# A nanobody against coactosin-like protein

The starting design was a nanobody (VHH) lying across a strand of coactosin-like protein from Aspidochirotida, with its loops reaching the neighbouring helices. All structures here were computed, and each reported effect reflects a prediction about the interface, not a measurement.

Target sequence: MSPNIDTDGIYQAYTDVRDDNNETAWALVKYAEDKSMVLHGVGTDYEEMISGLQEDERAYGYVRLVVGDELSKRVKFALITWIGPSVSPMKKAAVSTDKGTIKSVFQQFQIEVQADDLRELKKSELEALIRKAGGANYGTGVRD

Starting nanobody: EVQLVESGGGLVQAGGSLRLSCVASGIIISLHTIAWYRQPPGNERDWVATILLSRTYYADSVKGRFTVSRDNAKNTLYLQMNSLEPEDTATYYCWDWNSRIWGQGTLVTVSS

Folding the sequences together gives this model.
């Protein structure tokens, strides 16, 4: 049996994060007791989301990031897959299938990051990845 | 020092109602993102609801049955739980995302 997903709650949070007029800047999805994927938290500050990631759990984060300089700021979105270093091999293996399920709800993003160490998720690291993936090129660029 | 103290838990029959309180000190709760979590016996802590400024978010399993509210004069967050089911049996915690502090928890037991 495929794991269930609380699609309505997660989708509501996803659309809130994407809405330029909404304060919500991140949504965090985790597994509930029955192993379904459920909305775990929402908030405005990236560091708050990071504080919710535990070494023994899996999580999926969708985050709004503002990148660029004071005169040319752009809103971009990242999908974060967290697989804590203490997560069992069986739970870790399930992530590859479950990623497809969460991407059916978190559909649009500029970068995707999988991490097992919080240092990989420093905001500056994500911003650098976004600039690399979608930044202005010298001459002709590739758009995402 | 930031503290969160839950109360209002107890034994209730299925279909009944209960209101939990989370009293805060050291913060102004209306300025913080505060959430309710629950830990069923022998299981992991599950998210229940969050209040963020004027917005509330609920787990699908409780939507329509549970309501978060706050009383700013008493610096208190409430969780009104209606139509309780045995599956709602858990220790309920409040969590302040801004200060990263848990309360001690209050036990809710729903009997069939």
């Amino acid at each position: 049996m495929s794991p269930n997903i609380d699609t309505d709650g997660i989708y509501q949070a996803y659309t809130d994060v994407r809405d330029d007029n909404n304060e919500t800047a991140w949504a965090l999805v985790k597994y509930a007791e029955d192993k379904s994927m459920v909305l775990h938290g929402v908030g405005t500050d990236y560091e708050e989301m990071i504080s919710g990631l535990q070494e023994d759990e899996r999580a999926y984060g969708y985050v709004r990031l503002v990148v660029g300089d004071e005169l040319s700021k752009r809103v971009k979105f990242a999908l974060i897959t967290w697989i804590g270093p203490s997560v069992s091999p069986m739970k870790k293996a399930a992530v590859s299938t479950d990623k497809g399920t969460i991407k059916s709800v978190f559909q649009q993003f500029q970068i995707e990051v999988q991490a097992d160490d919080l240092r990989e998720l420093k905001k500056s690291e994500l911003e650098a990845l976004i600039r690399k993936a979608g930044g202005a090129n010298y001459g002709t660029g590739v758009r995402d | 020092e930031v503290q969160l103290v839950e109360s209002g838990g107890g034994l209730v029959q299925a279909g009944g109602s209960l209101r939990l309180s989370c009293v805060a000190s050291g913060i102004i709760i209306s300025l913080h993102t505060i959430a309710w979590y629950r830990q069923p016996p022998g299981n992991e802590r599950d998210w229940v609801a969050t209040i963020l400024l004027s917005r509330t978010y609920y787990a699908d399993s409780v939507k329509g049955r549970f309501t978060v509210s706050r009383d700013n004069a008493k610096n208190t967050l409430y969780l009104q739980m209606n139509s309780l089911e045995p599956e709602d049996t858990a220790t309920y915690y409040c969590w302040d995302w801004n200060s990263r502090i848990w309360g001690q928890g209050t036990l809710v037991t729903v009997s069939s």

Numbering is sequential along each chain, not by an antibody scheme. Framework residues Y37 and W47 met the target's strand around H40. From CDR2, Y57 reached target D16 and L53 rested on target E23, while CDR3 placed W97 against target W26, H40, G41 and G52. Each candidate was built on, and compared with, the best design so far, the incumbent.

## The CDR2 tyrosine and CDR3

The first replacement was Y57L. The tyrosine had hydrogen-bonded to target D16 and T24 and packed against D16, L39 and V42. In the computational screen, Y57L was predicted to weaken binding greatly. No reliable pose emerged, plausibly because leucine supplies neither the broad ring nor the hydroxyl for this partly polar site.

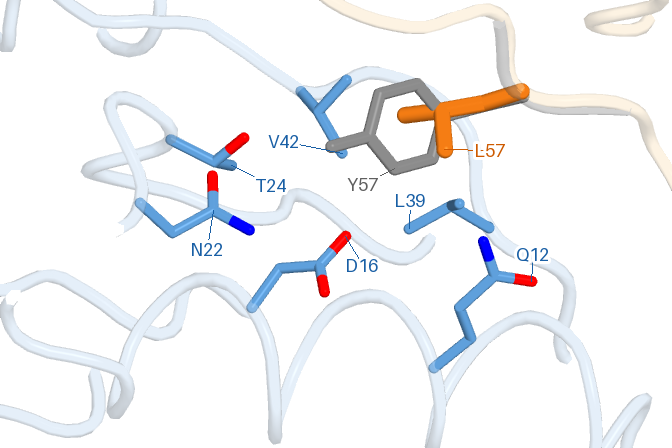
Y57L overlaid on the earlier pose near target D16, T24 and V42, with the old side chain gray, the new one orange and target residues blue. In every panel, a dashed line is a polar contact in that particular model; the description keeps to bonds found in a majority of the models.

R100Q replaced a CDR3 arginine that leaned on S51 in a target helix. The variant behaved in the model as a severely compromised binder, and its placement was uncertain. That modest contact hardly explains the loss, although positive charge may help near target E47 and E48.

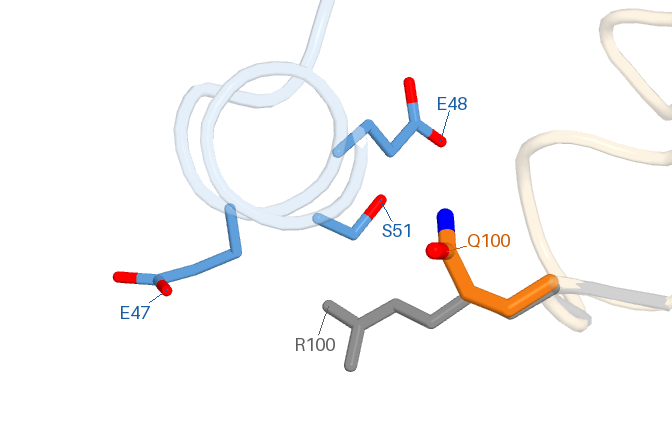
R100Q overlaid on the earlier pose beside target E47, E48 and S51.

Next, Y57F and R100N revisited those sites, while N98R replaced a hydrogen-bond partner of target E48. With these in place, predicted engagement was far worse than the incumbent's. No dependable complex was modelled, and the missing tyrosine hydroxyl was only one possible cause.

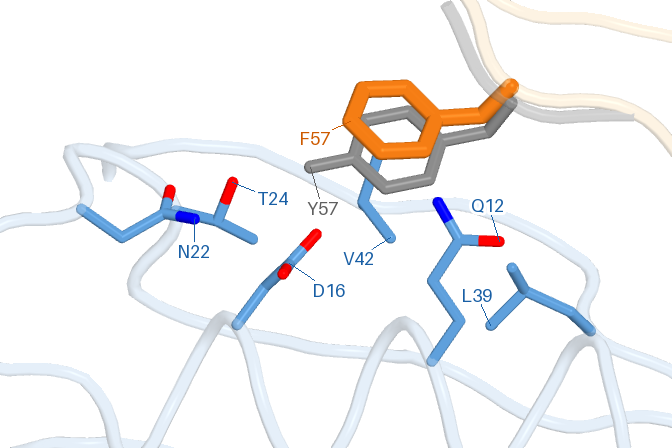
Y57F overlaid on the earlier pose among target D16, T24, L39 and V42.

## CDR1 and the target's loop and strand

I29V shortened a CDR1 residue with no persistent target contact. On acquiring it, the nanobody was expected to form a complex about as stable as before. Valine also stayed clear of the target, which probably explains the indifference. The starting design remained the incumbent.

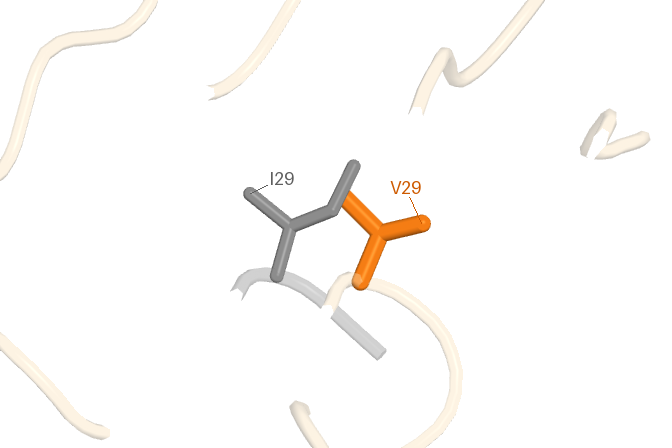
I29V, with no target residue close enough to draw.

H32R changed another CDR1 residue without a lasting contact, and came with R55N in CDR2, where arginine only grazed target D16 and N22. The pair was predicted to strengthen binding greatly and was carried forward.

R32 remained out of contact, but N55 hydrogen-bonded to target N22 and T24. Binder T33 and D60 gained hydrogen bonds to the backbone of target V42 and D8, respectively, while Y37 lost its bond to the target H40 backbone. A compact amide seemed well suited to the polar loop, though R32 could have contributed indirectly.

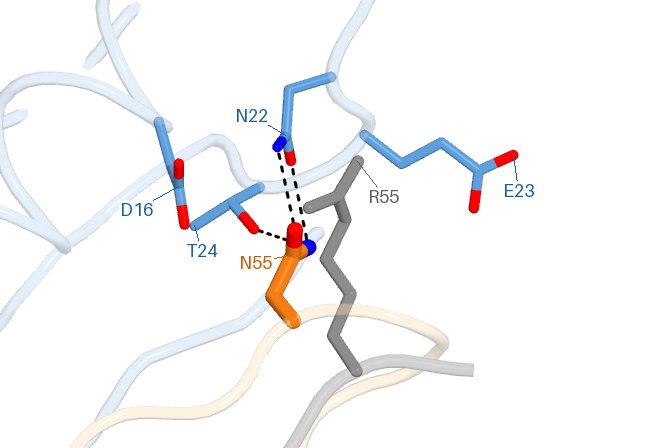
R55N beside target D16, N22, E23 and T24.

The next candidate combined T50R, N55R and R100H. T50 had brushed target V42, N55 held target N22 and T24, and R100 now bonded to the target S51 backbone. The variant was modelled as a much poorer binder, without a trustworthy pose. Crowding by R50 near the strand or the loss of polar partners could have been responsible.

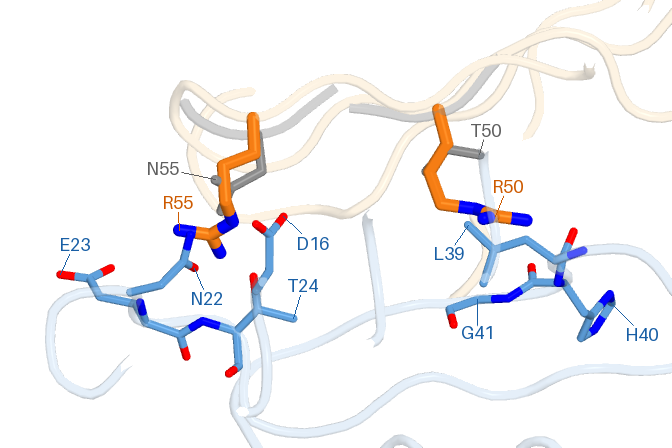
N55R and T50R overlaid on the earlier pose near target N22, T24, L39 and H40.

T33N replaced the CDR1 threonine that packed on target V42 and bonded to its backbone. With T33N in place, the target was predicted to be better engaged, and this became the incumbent. Asparagine kept the backbone bond and also hydrogen-bonded to target E48, so its longer polar reach probably helped bridge strand and helix. Binder Y37 regained its bond to the target H40 backbone, although several packing contacts elsewhere lapsed.

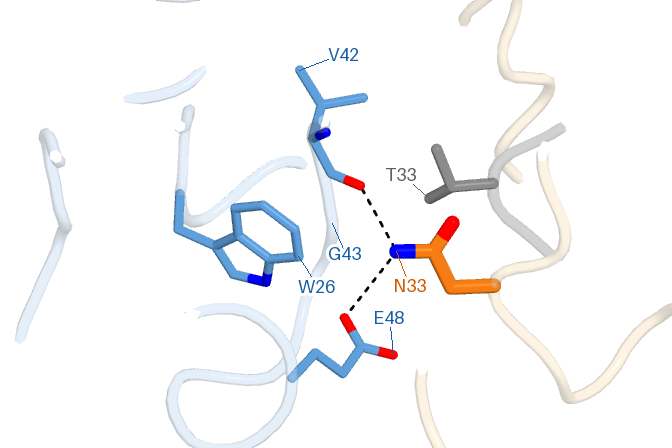
T33N among target W26, V42, G43 and E48.

## The aromatic contacts and their neighbours

L53N came with W97L. The L53 backbone had bonded to target E23, and W97 packed against target W26, H40, E48 and G52. With both replacements, the complex was expected to be far less stable. The model could not place the binder with confidence. Leucine probably could not cover the indole's footprint, but L53N may have cost as much.

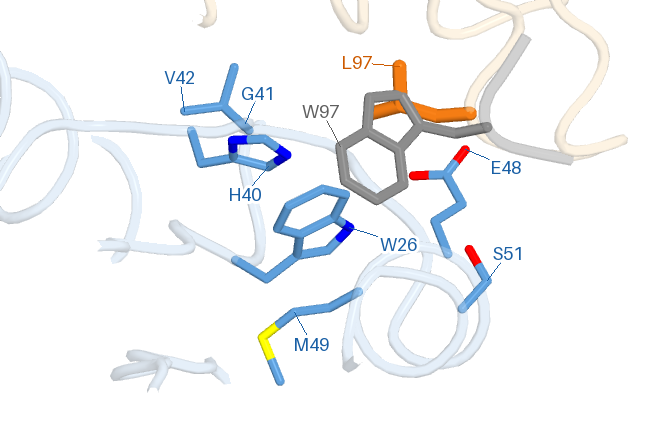
W97L overlaid on the earlier pose near target W26, H40, G41 and E48.

L53V changed the same partner of target E23, while Y57H replaced the tyrosine that bonded to target D16 and T24 and also packed on Q12, A13 and V42. Together they were predicted to weaken binding sharply, and the pose was uncertain. Histidine is aromatic and polar but may have been too short; its share of the loss was not isolated.

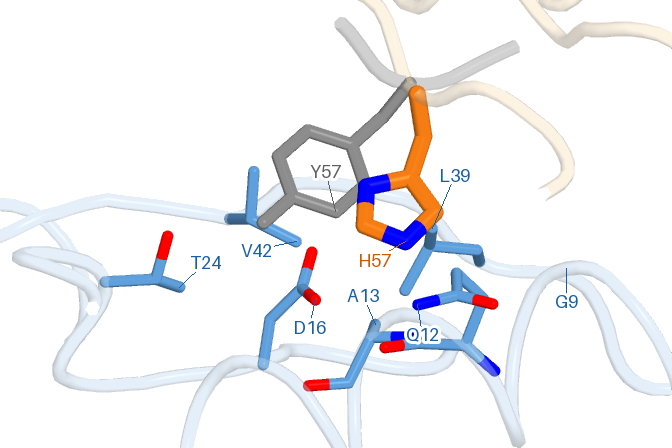
Y57H among target Q12, A13, D16, T24 and V42.

N33L, T56S and Y57I followed. N33 had bridged target V42 and E48, the T56 backbone bonded to target Q12, and Y57 lay between helix and strand. The variant behaved computationally as a badly compromised binder, with no reliable placement. Serine could in principle keep a backbone bond, so the aliphatic side chains at 33 and 57, unable to hydrogen-bond, were the likelier culprits.

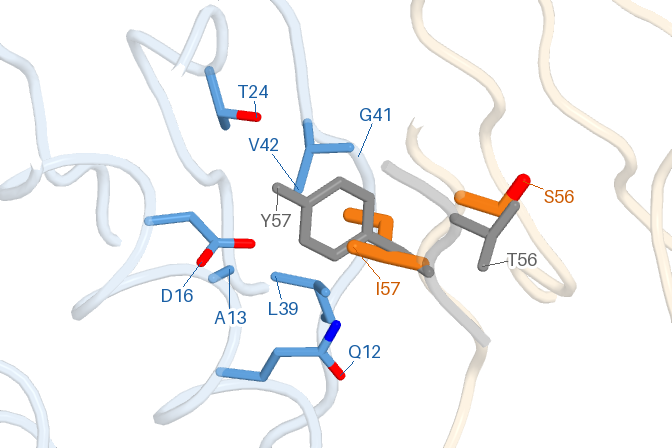
Y57I and T56S overlaid on the earlier pose near target Q12, D16, T24 and V42.

## Around the target's E48 and E23

S30E, N33T and N98H came together. Neither S30 nor N98 had a persistent contact in this incumbent, while N33 bonded to target E48 and the V42 backbone. With these in place, predicted engagement was better, and the candidate became the incumbent.

The restored T33 kept the V42 bond, H98 took up target E48, and E30 made no lasting contact. Framework packing moved away from target H40 and onto V38. Handing E48 to histidine may have let both loops sit more comfortably, but no single replacement could be credited.

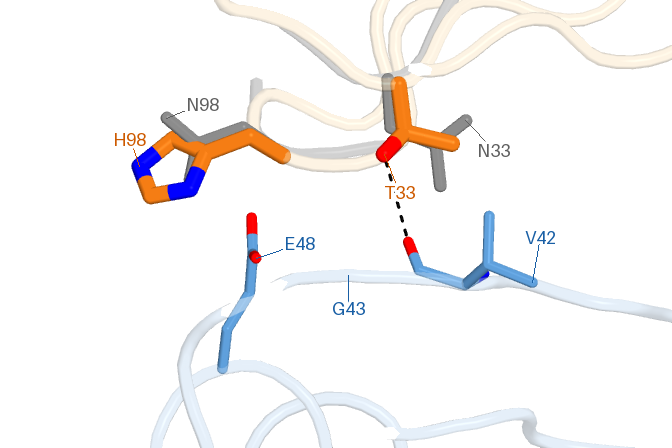
N33T and N98H near target V42, G43 and E48, with the old binder laid onto the new pose.

L53G, N55R and H98S altered the residues that packed on target E23, bonded to target N22 and T24, and bonded to target E48, respectively. The complex was expected to be far less stable. S98 still bonded to E48 and R55 formed a salt bridge with target D16, but G53 scarcely reached E23, and binder D60 lost its bonds to the target T7 and D8 backbone. The salt bridge apparently could not make up for the lost contacts.

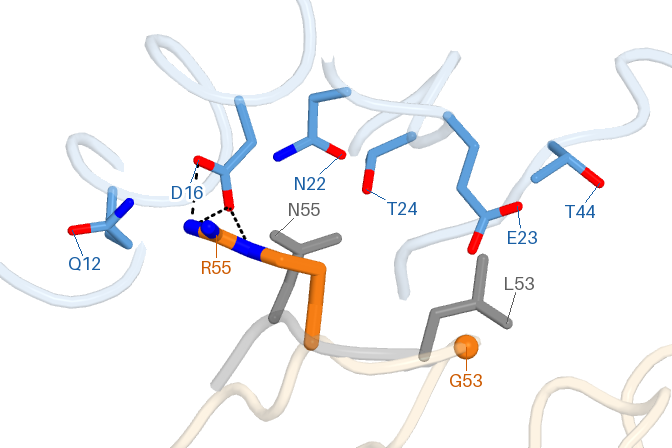
N55R and L53G near target D16, N22, E23 and T24.

The next candidate paired L53G and N55R with H98T, changing the same contacts with the target's loop and E48. It was predicted to weaken binding greatly, and this time no credible pose emerged. The two CDR2 replacements shared with the previous candidate were the natural suspects.

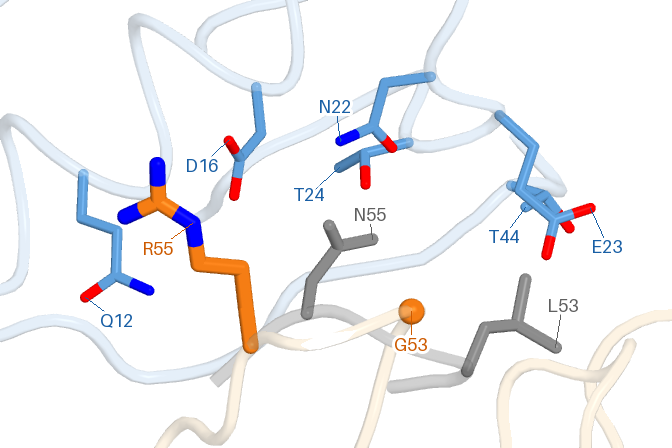
N55R and L53G beside target Q12, D16, N22, E23 and T24.

T33V, L53G and H98T changed the partners of the target's V42 backbone, E23 and E48, leaving N55 alone. The variant was modelled as a far weaker binder. T98 bonded to E48, but G53 only skimmed E23, and V33 packed on target G43 without the backbone bond. Valine resembles threonine but lacks its hydroxyl, which plausibly added to the cost of removing the leucine.

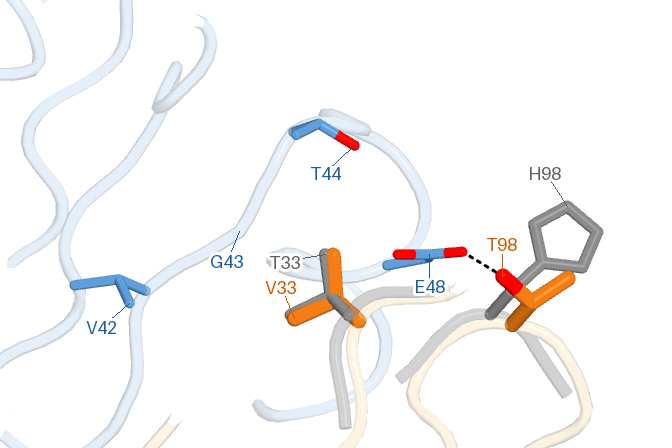
T33V and H98T near target V42, G43 and E48, with the old binder laid onto the new pose.

L53R, N55R and H98T again replaced the partners of target E23, N22 and T24, and E48. With them in place, predicted engagement was far worse. R53 formed a salt bridge with target E23, R55 formed one with target D16, and T98 bonded to E48. However, the N55 bonds were gone, as was binder T33's bond to target V42. Exposed salt bridges compete with water, and these may have repaid too little for the disturbed fit.

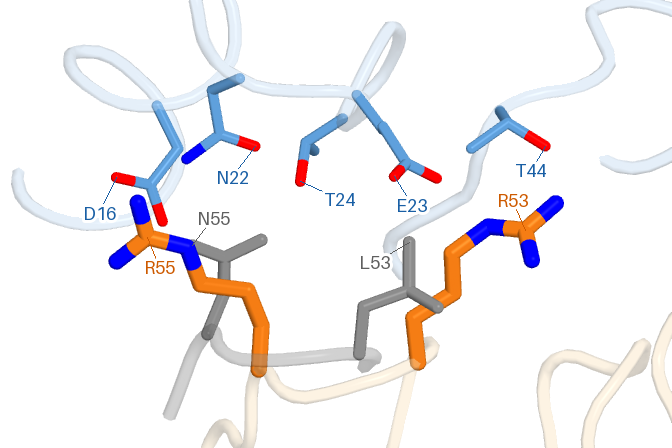
N55R and L53R near target D16, N22, E23 and T24.

L53V alone shortened the leucine that packed on target E23. The resulting complex was expected to be far less stable. The pose shifted: V53 bonded to E23 through its backbone, binder T33 lost its bond to target V42, and W47 left target V38. Leucine's particular shape probably helped set the position of the whole binder.

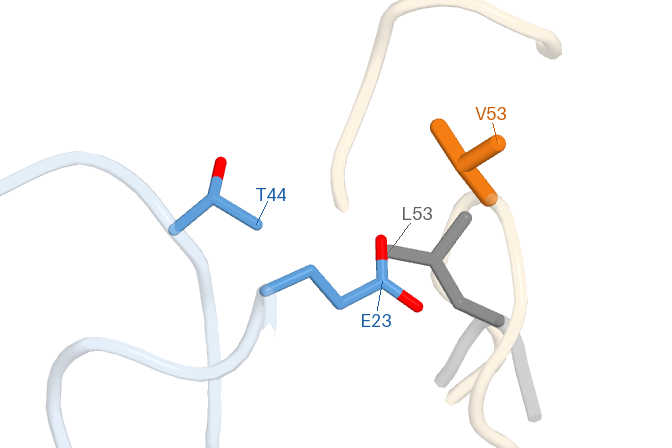
L53V beside target E23 and T44.

## The interface as a whole

The best design was the candidate that introduced S30E, N33T and N98H. It differed from the start by S30E, H32R, R55N and N98H, and was predicted to bind far better, with a confidently modelled interface.

Final nanobody: EVQLVESGGGLVQAGGSLRLSCVASGIIIELRTIAWYRQPPGNERDWVATILLSNTYYADSVKGRFTVSRDNAKNTLYLQMNSLEPEDTATYYCWDWHSRIWGQGTLVTVSS

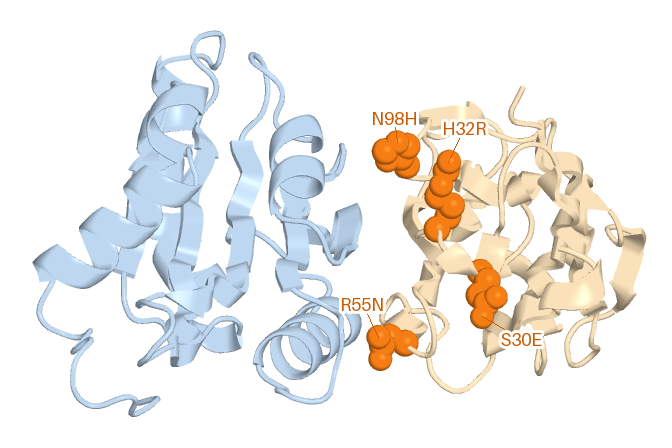
The final complex, target pale blue and binder pale orange, with side chains that differ from the start as orange spheres.

The predictions favored a binder with large aromatics on either side of the target's strand: Y57 against target Q12, A13, D16, L39 and V42, with its hydroxyl available to D16, and W97 over target W26, H40 and G41. The tyrosine was tested singly, the tryptophan only in combination. Binder W47 and L52 packed along the strand, and D60 bonded to the target backbone near D8.

Around that core, the models favored leucine at 53 against target E23, a compact asparagine at 55 for target N22 and T24, and threonine or asparagine at 33 for the target V42 backbone. Target E48 suited a hydrogen-bond donor, H98 in the best design, though that bond alone was not enough. Arginine was worth keeping at 100, for reasons the contacts left unclear.

The predictions argued against shrinking Y57 or L53 and, less directly, against shrinking W97, making position 33 nonpolar, or placing arginines in CDR2 merely because the target surface was acidic.